Shaping a nanobody against a Methanohalophilus CBS domain protein

The starting design is a 119-residue nanobody set against a CBS domain containing membrane protein from Methanohalophilus, possibly just one domain of it. All structures and changes in binding described here are computed, and none has been confirmed by measurement.

Target sequence: MPLDAPDKSKNPDYRDRFQISKQCATKKIIEVMTVEVVGIDESSSIEDTLELIGKYRFHNFPVVDKDYRLKGVIDQNIVLELLFHDRLPSSSHTHLTAVRSLGEDAKSIMIPHPLKVSRDTSLCEGVDMMLKHNINHVWVVDNDDKLIGVITKHDVINEAYRTRSKK

Starting nanobody: QVQLAETGGGLVQPGGARTLSCAASESILSFSVMGWYRQAPGKPRELVAEIETDDSTLYGDSLKGRFTISRDNAANTVNLQMNNLAPEDTALYYCNAIRWEGISAKRYWGQGTQVTVSS

Backbone model:
């Protein structure tokens, strides 16, 4: 979608140097994504899960099985609800309110069915998904649903800067 | 620990062919994805080809079917057959691999092998 910009007759500007929107159909997500994700084993105890989350500055943690297949996500909101359950509004319909009596592992508190794409997904498709659904990241899996990375808005912005024309 | 080593680079005439090989210090089947990237002078690194353990492949769009990636389990290598080479294929070609190391996924790179296409 083009920016509502003035006529190009006056200035060399950033729009001429940043052509990623014209290139994104030929770029695959796997070449742009962040590979270095940290996964929570679905059978980890809640305590071990919280310890892991405390070590890293990520907003979201993918939950995986023993073969690293993506099963769900634990975000910071779930963690806060878990730790501060006695302060939740009584009218709140939260994920943890629905599931907290079920079990004591990461699987019992995760959000199942995380949004994911395959490694051959184009960068355009990934960006469309993030903008259309107003989400900051999408998980990337191989053909066996094994988690191999994450594409974030930051990754896309970095790629745009890296591939800019250096006039 | 994990080491990837590329071989097969060099000078090639336009229209020529070349096979690059990537040897790994550990079993190539331990990686979820292995493949090749390239970087031409003054350009960003780009995907050339990748292969999964189930042999499914993915290619960069600019290659027009001229390149083929394959796995040789007996040699423990991932190979890139490049055909009908043109000057725009001149680049440093890198082997790449992805696998989980405990709780974290990791990406590994080789040192690269230069392919130069000239007449």
């Amino acid at each position: 979608m083009p920016l509502d910009a003035p006529d190009k007759s006056k200035n060399p500007d950033y729009r001429d140097r940043f052509q990623i929107s014209k290139q994104c159909a030929t770029k695959k997500i796997i070449e742009v994504m962040t590979v270095e994700v940290v996964g929570i084993d679905e059978s980890s105890s809640i305590e071990d899960t919280l310890e892991l989350i405390g070590k890293y500055r990520f907003h979201n943690f993918p939950v995986v099985d023993k073969d690293y297949r993506l099963k769900g996500v634990i975000d910071q909101n779930i963690v806060l609800e878990l730790l501060f359950h006695d302060r939740l509004p009584s009218s709140s319909h939260t994920h943890l309110t629905a599931v907290r009596s079920l079990g004591e592992d990461a699987k019992s508190i995760m959000i199942p069915h995380p949004l994911k794409v395959s490694r051959d997904t184009s960068l355009c498709e990934g960006v469309d998904m993030m903008l259309k659904h107003n989400i900051n990241h999408v998980w990337v899996v191989d053909n066996d649903d094994k988690l191999i990375g994450v594409i974030t808005k930051h990754d896309v912005i970095n790629e745009a800067y890296r591939t800019r024309s250096k006039k | 620990q994990v080491q990837l080593a590329e071989t097969g680079g060099g000078l090639v005439q336009p229209g020529g062919a070349r096979t690059l090989s990537c040897a790994a210090s550990e079993s190539i089947l331990s990686f979820s994805v292995m493949g090749w990237y390239r970087q031409a002078p003054g350009k960003p690194r780009e995907l050339v080809a990748e292969i999964e353990t189930d042999d499914s492949t993915l290619y960069g769009d600019s290659l027009k079917g001229r390149f083929t990636i394959s796995r040789d389990n007996a040699a423990n290598t991932v190979n890139l057959q490049m055909n009908n080479l043109a000057p725009e294929d001149t680049a440093l070609y890198y082997c790449n691999a992805i696998r989980w190391e405990g709780i974290s996924a990791k990406r590994y790179w080789g040192q690269g092998t230069q392919v130069t296409v000239s007449s």

Numbering is sequential along each chain, rather than by an antibody scheme. The binder's CDR3 runs alongside the target strand from Val37 to Gly39, pairing backbone to backbone, while its Trp100 rests against target Tyr68 and Leu147. In CDR2, Glu50 and Glu52 form salt bridges with target Arg119, and the framework leans on target Lys28 and Glu31. Each step makes substitutions in the parent, the best design so far.

1. Problem: What verdict does the model give Gly102Asp/Ala105Val, both in CDR3? Solution: Very unfavourable; predicted binding falls sharply. In the parent, Gly102 hydrogen-bonds through its backbone to target Tyr68, and Ala105 touches target Val35 while pairing with target Val37. The variant has no reliable pose. The loop may need glycine's flexibility, but neither substitution can be blamed individually.

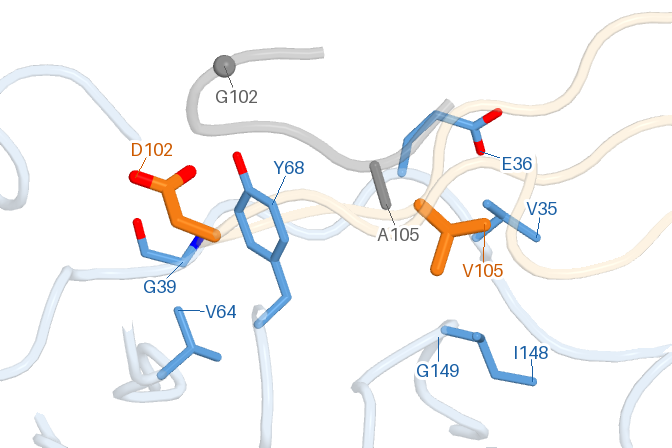
Gly102Asp/Ala105Val near target Val35, Tyr68 and Ile148, with old side chains gray, new ones orange and target residues blue. Dashes in these pictures mark polar contacts in a single prediction; some don't hold up in repeat predictions, and the text doesn't count them.

2. Problem: Is Leu58Gly, in CDR2, predicted to be favourable or unfavourable for binding? Solution: Strongly unfavourable. Leu58 lies against target Lys28, Arg119 and Asp120, and with glycine the model cannot settle on a placement. Even charged residues offer carbon stems for packing, and removing the leucine side chain probably leaves these uncovered.

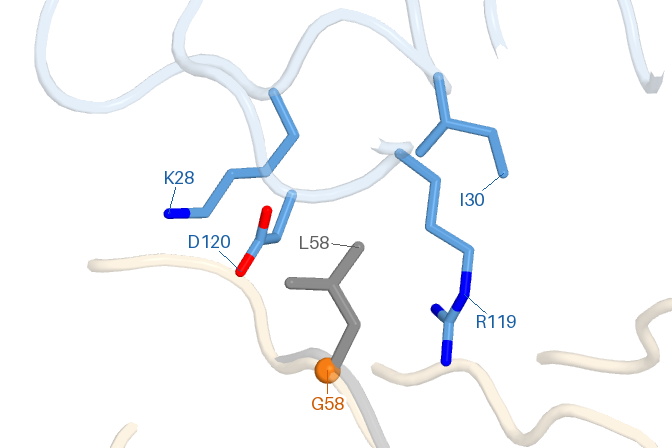
Leu58Gly with target Lys28, Ile30, Arg119 and Asp120.

3. Problem: Is the computed effect of Tyr59Leu/Ile103Leu on affinity enhancing, neutral or detrimental? Solution: Highly detrimental. Tyr59 in CDR2 only grazes target Lys28, whereas Ile103 in CDR3 rests on target Val38 and pairs with Gly39. No dependable complex emerges. Isoleucine's branching near the backbone may suit this strand pairing better than leucine's shape, though the lost tyrosine could also matter.

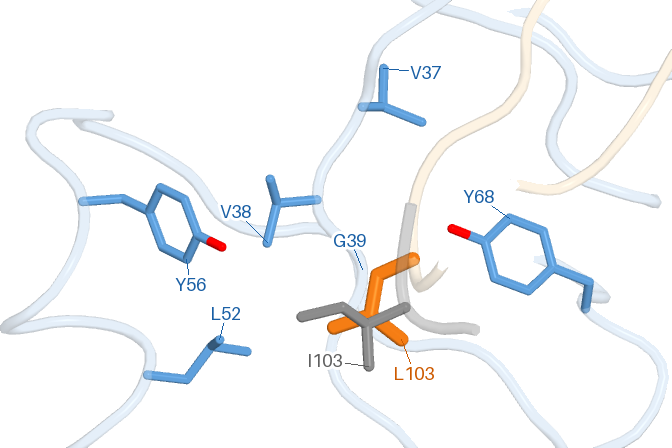
Ile103Leu with target Val38, Gly39, Leu52 and Tyr56.

4. Problem: In the model, does Ser32Gln/Leu58Lys tighten or loosen the complex? Solution: It loosens it greatly. Ser32 in CDR1 skims target Asp142, Lys146 and Ile148, and the variant's pose is too uncertain to read. Lysine at binder position 58 would bring positive charge near target Lys28 and Arg119, a plausible but unisolated cause.

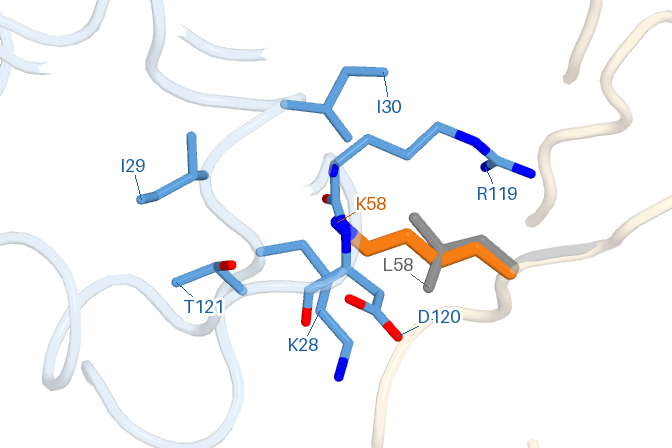
Leu58Lys with target Lys28, Arg119 and Asp120.

5. Problem: How is Ser32Tyr/Ala105Leu expected to fare against the parent? Solution: Much worse. Two small side chains grow at once, one in CDR1 near target Ile148 and one in CDR3 beside target Val35. With no trustworthy pose, the contacts cannot say which is responsible.

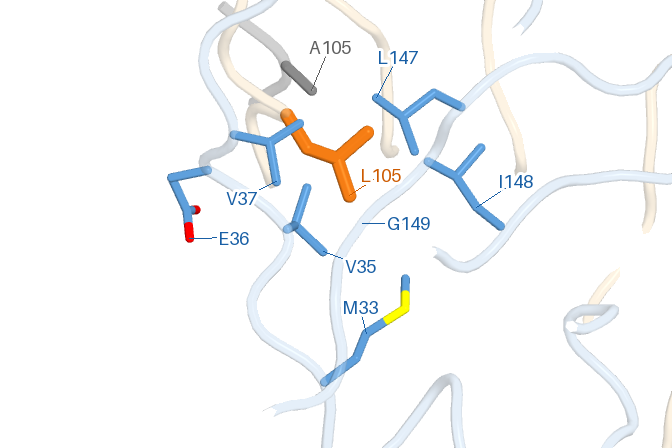
Ala105Leu with target Val35, Val37 and Ile148.

6. Problem: Does Thr57Ser/Ser104Arg make the binder less effective in the model? Solution: No, far more effective, and it becomes the parent. In CDR3, Ser104's hydrogen bond to the backbone of target Val37 gives way to Arg104 packing against target Val38. In CDR2, position 57 loses its faint touch on target Arg119, and binder Asp54 gains a hydrogen bond to target Asn143. Arginine's long stem may cover the strand better, although the two substitutions share the credit.

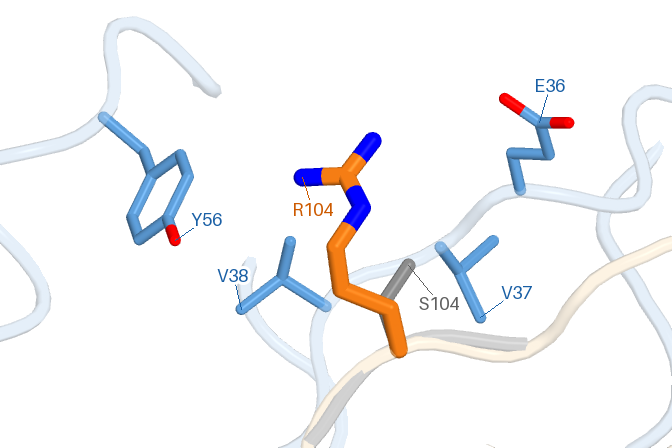
Ser104Arg with target Val37, Val38 and Tyr56.

7. Problem: What is the predicted verdict on Ser32Asn/Ile103Val? Solution: Very unfavourable; binding drops steeply. Asn32 gains packing against target Ile148. Val103 keeps the backbone pairing with target Gly39 but loses the contacts isoleucine makes in this parent with target Val38 and Tyr56. The shorter side chain probably underfills that hydrophobic spot, though Asn32 may contribute.

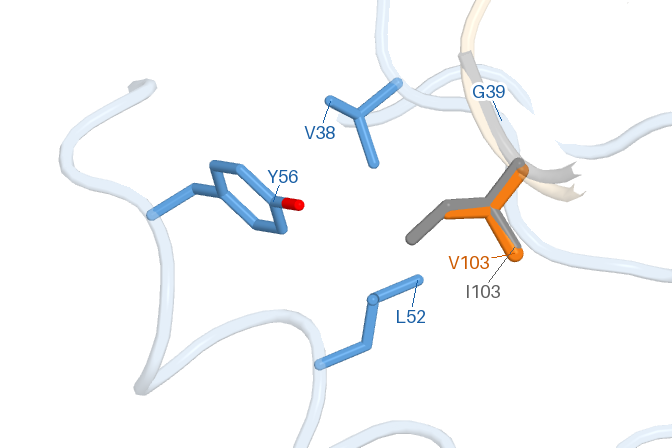
Ile103Val with target Val38, Gly39 and Tyr56.

8. Problem: Does the model find Glu52Asp, in CDR2, favourable or unfavourable? Solution: Unfavourable. Aspartate keeps the salt bridge to target Arg119 and still hydrogen-bonds to Asn143, but no longer packs against Asp142 or Asn143. Binder Asp54 also loses its bond to target Asn143 and sits near the like charge of target Asp144. Glutamate's extra reach seems to matter as well as its charge.

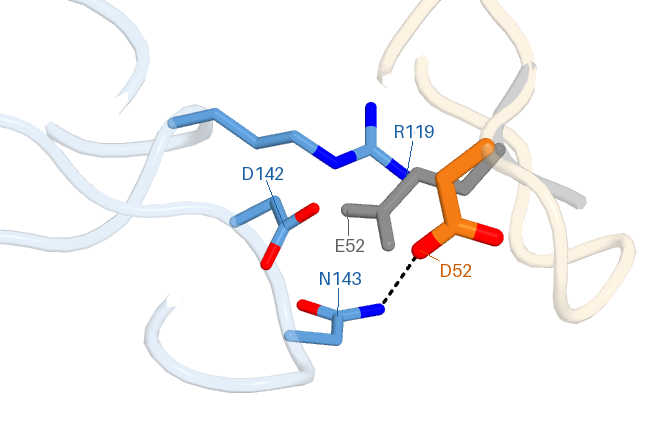
Glu52Asp with target Arg119, Asp142 and Asn143.

9. Problem: How would you classify the predicted effect of Leu58Trp/Gly102Trp on affinity? Solution: Severely detrimental. Leu58 now also contacts target Ile30, and Gly102 retains its backbone bond to target Tyr68. With tryptophan at both positions, the model finds no convincing arrangement. Either bulky ring could crowd a close fit.

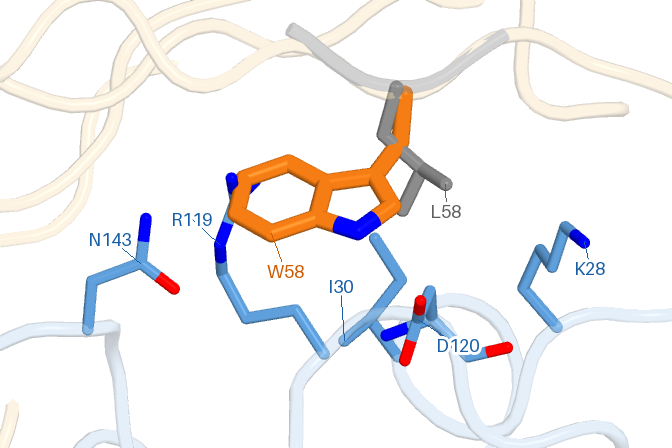
Leu58Trp with target Lys28, Ile30, Arg119 and Asp120.

10. Problem: Does Ile98Glu/Arg107Ile, in CDR3, tighten or loosen the modelled complex? Solution: It loosens it considerably. Both original residues press on target Val35, and Arg107 also hydrogen-bonds to the backbone of target Ile30. The variant's placement is unresolved. A carboxylate would suit valine poorly, and isoleucine's side chain cannot make arginine's bond, so either could be costly.

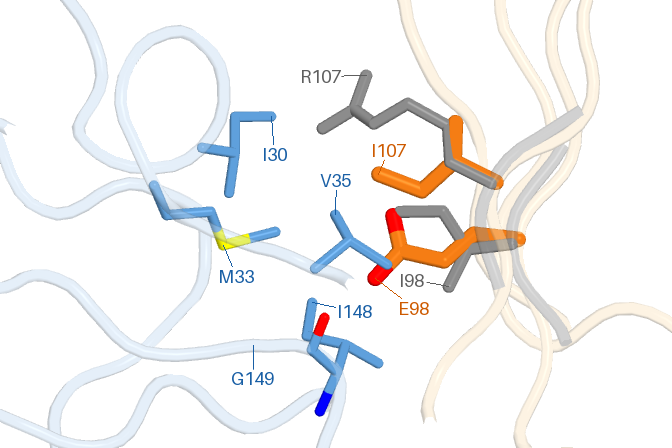
Ile98Glu/Arg107Ile with target Ile30, Val35 and Ile148.

11. Problem: How does Leu58Val compare with the parent in predicted binding? Solution: It fares far worse. Valine touches the same target residues, Lys28, Ile30, Arg119 and Asp120, so the contacts do not explain the drop. Leucine's length and shape may simply fill the site more snugly.

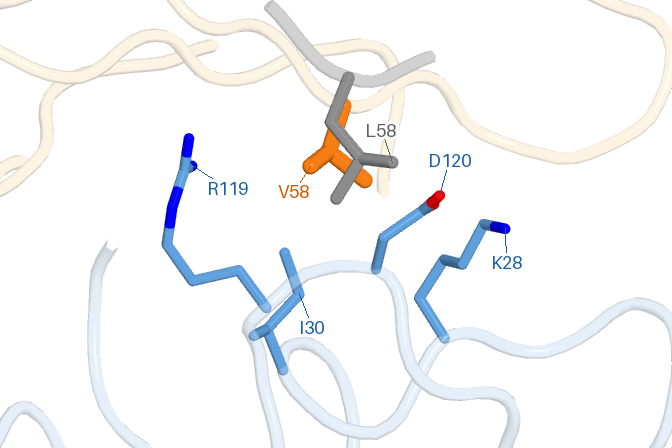
Leu58Val with target Lys28, Ile30, Arg119 and Asp120.

12. Problem: Is Leu58Glu expected to make the binder less effective? Solution: Yes, much less, and no credible pose remains. Although target Lys28 and Arg119 are positive, the site also holds hydrophobic Ile30 and acidic Asp120. Together with the glycine and valine results, this suggests that it needs a nonpolar side chain of leucine's size.

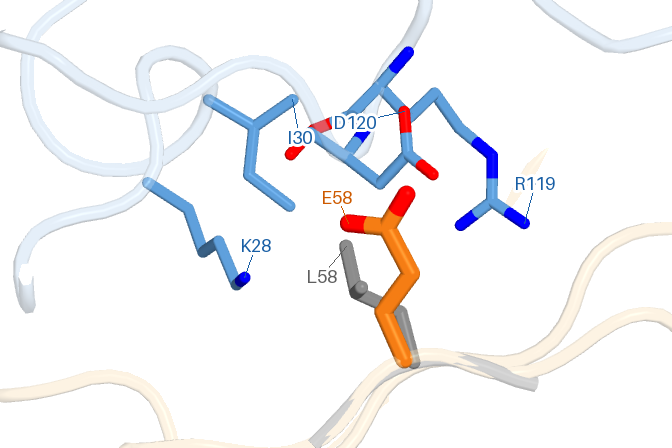
Leu58Glu with target Lys28, Ile30, Arg119 and Asp120.

13. Problem: What verdict do the calculations give Gly102Val/Arg104Phe? Solution: Strongly unfavourable; binding declines. The parent's Gly102 bonds to target Tyr68 and its Arg104 lies on target Val38, while the variant cannot be placed with confidence. Each replacement of Gly102 so far accompanies a large loss, but always with a second substitution, so a need for glycine remains an inference.

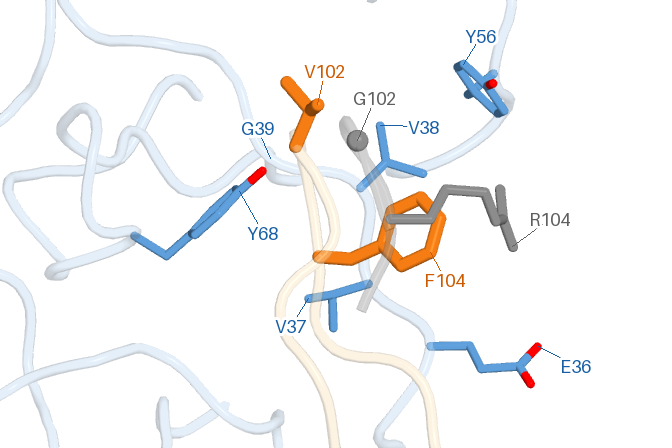
Gly102Val/Arg104Phe with target Val38, Tyr56 and Tyr68.

14. Problem: Is Ala105Leu predicted to be favourable or unfavourable? Solution: Favourable, and it is carried forward. Leucine keeps the backbone pairing and extends alanine's packing from target Val35 to Val37 and Ile148, apparently filling a hydrophobic patch. Binder Arg104 shifts from target Val38 to pack and hydrogen-bond with target Tyr56, and binder Tyr37 gains a bond to the backbone of target Ile30. This casts suspicion on Ser32Tyr in step 5, although the parent there is different.

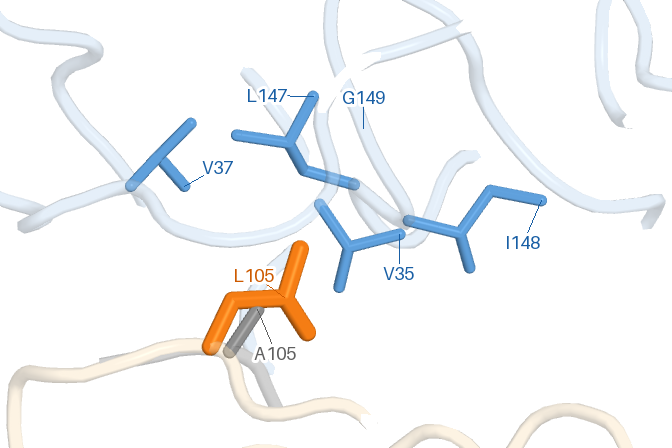
Ala105Leu with target Val35, Val37 and Ile148.

15. Problem: Is Asp54Ser/Ser57Ala, in CDR2, enhancing, neutral or detrimental for computed affinity? Solution: Enhancing, and it becomes the parent. Ser54 only brushes target Asn143, giving up aspartate's hydrogen bond, while position 57 stays at the fringe of target Arg119. No new contact explains the gain. Removing a negative charge near target Asp142 and Asp144 may help, but neither substitution is tested alone.

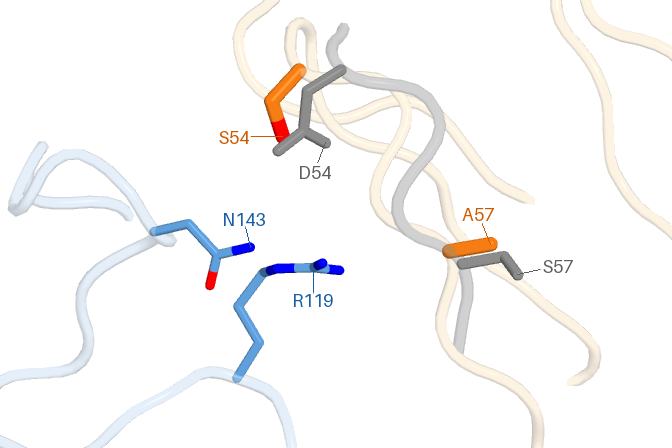
Asp54Ser/Ser57Ala with target Arg119 and Asn143.

The best design overall comes from step 15 and carries Asp54Ser/Thr57Ala/Ser104Arg/Ala105Leu relative to the start. Its interface is modelled with confidence, and its predicted binding is far better than the starting design's.

Final nanobody: QVQLAETGGGLVQPGGARTLSCAASESILSFSVMGWYRQAPGKPRELVAEIETSDSALYGDSLKGRFTISRDNAANTVNLQMNNLAPEDTALYYCNAIRWEGIRLKRYWGQGTQVTVSS

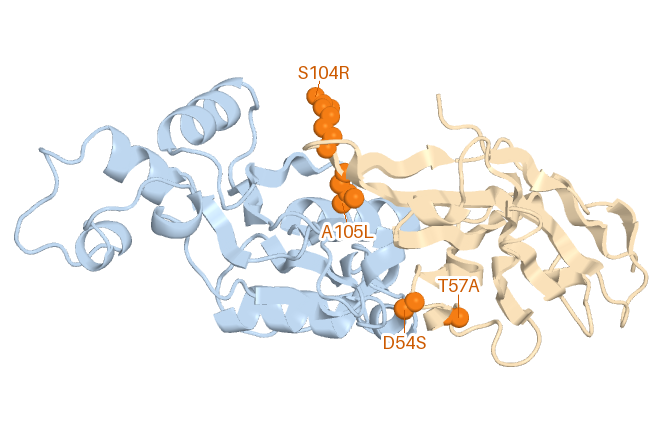
The whole final complex, with the target pale blue, the binder pale orange and side chains that differ from the start as orange spheres.

What does this target want from a binder? The predictions favour a CDR3 that pairs with the target's Val37 to Gly39 strand and covers the surrounding hydrophobic surface. Leu105 reaches target Val35, Val37 and Ile148, Ile103 meets target Val38, Leu52 and Tyr56, and Arg104 adds packing on that tyrosine. With less direct evidence, they favour keeping binder Ile98, Trp100, Gly102 and Arg107.

In CDR2, they favour leucine at 58 and the full reach of glutamate at 52, which joins Glu50 in salt bridges to target Arg119. Small neutral residues suit binder positions 54 and 57, at least as a pair. The predictions argue against shrinking or charging Leu58 and against shortening Glu52. Enlarging Ser32 or replacing Gly102 or Ile103 also looks risky, though those changes are only tested in combination with others.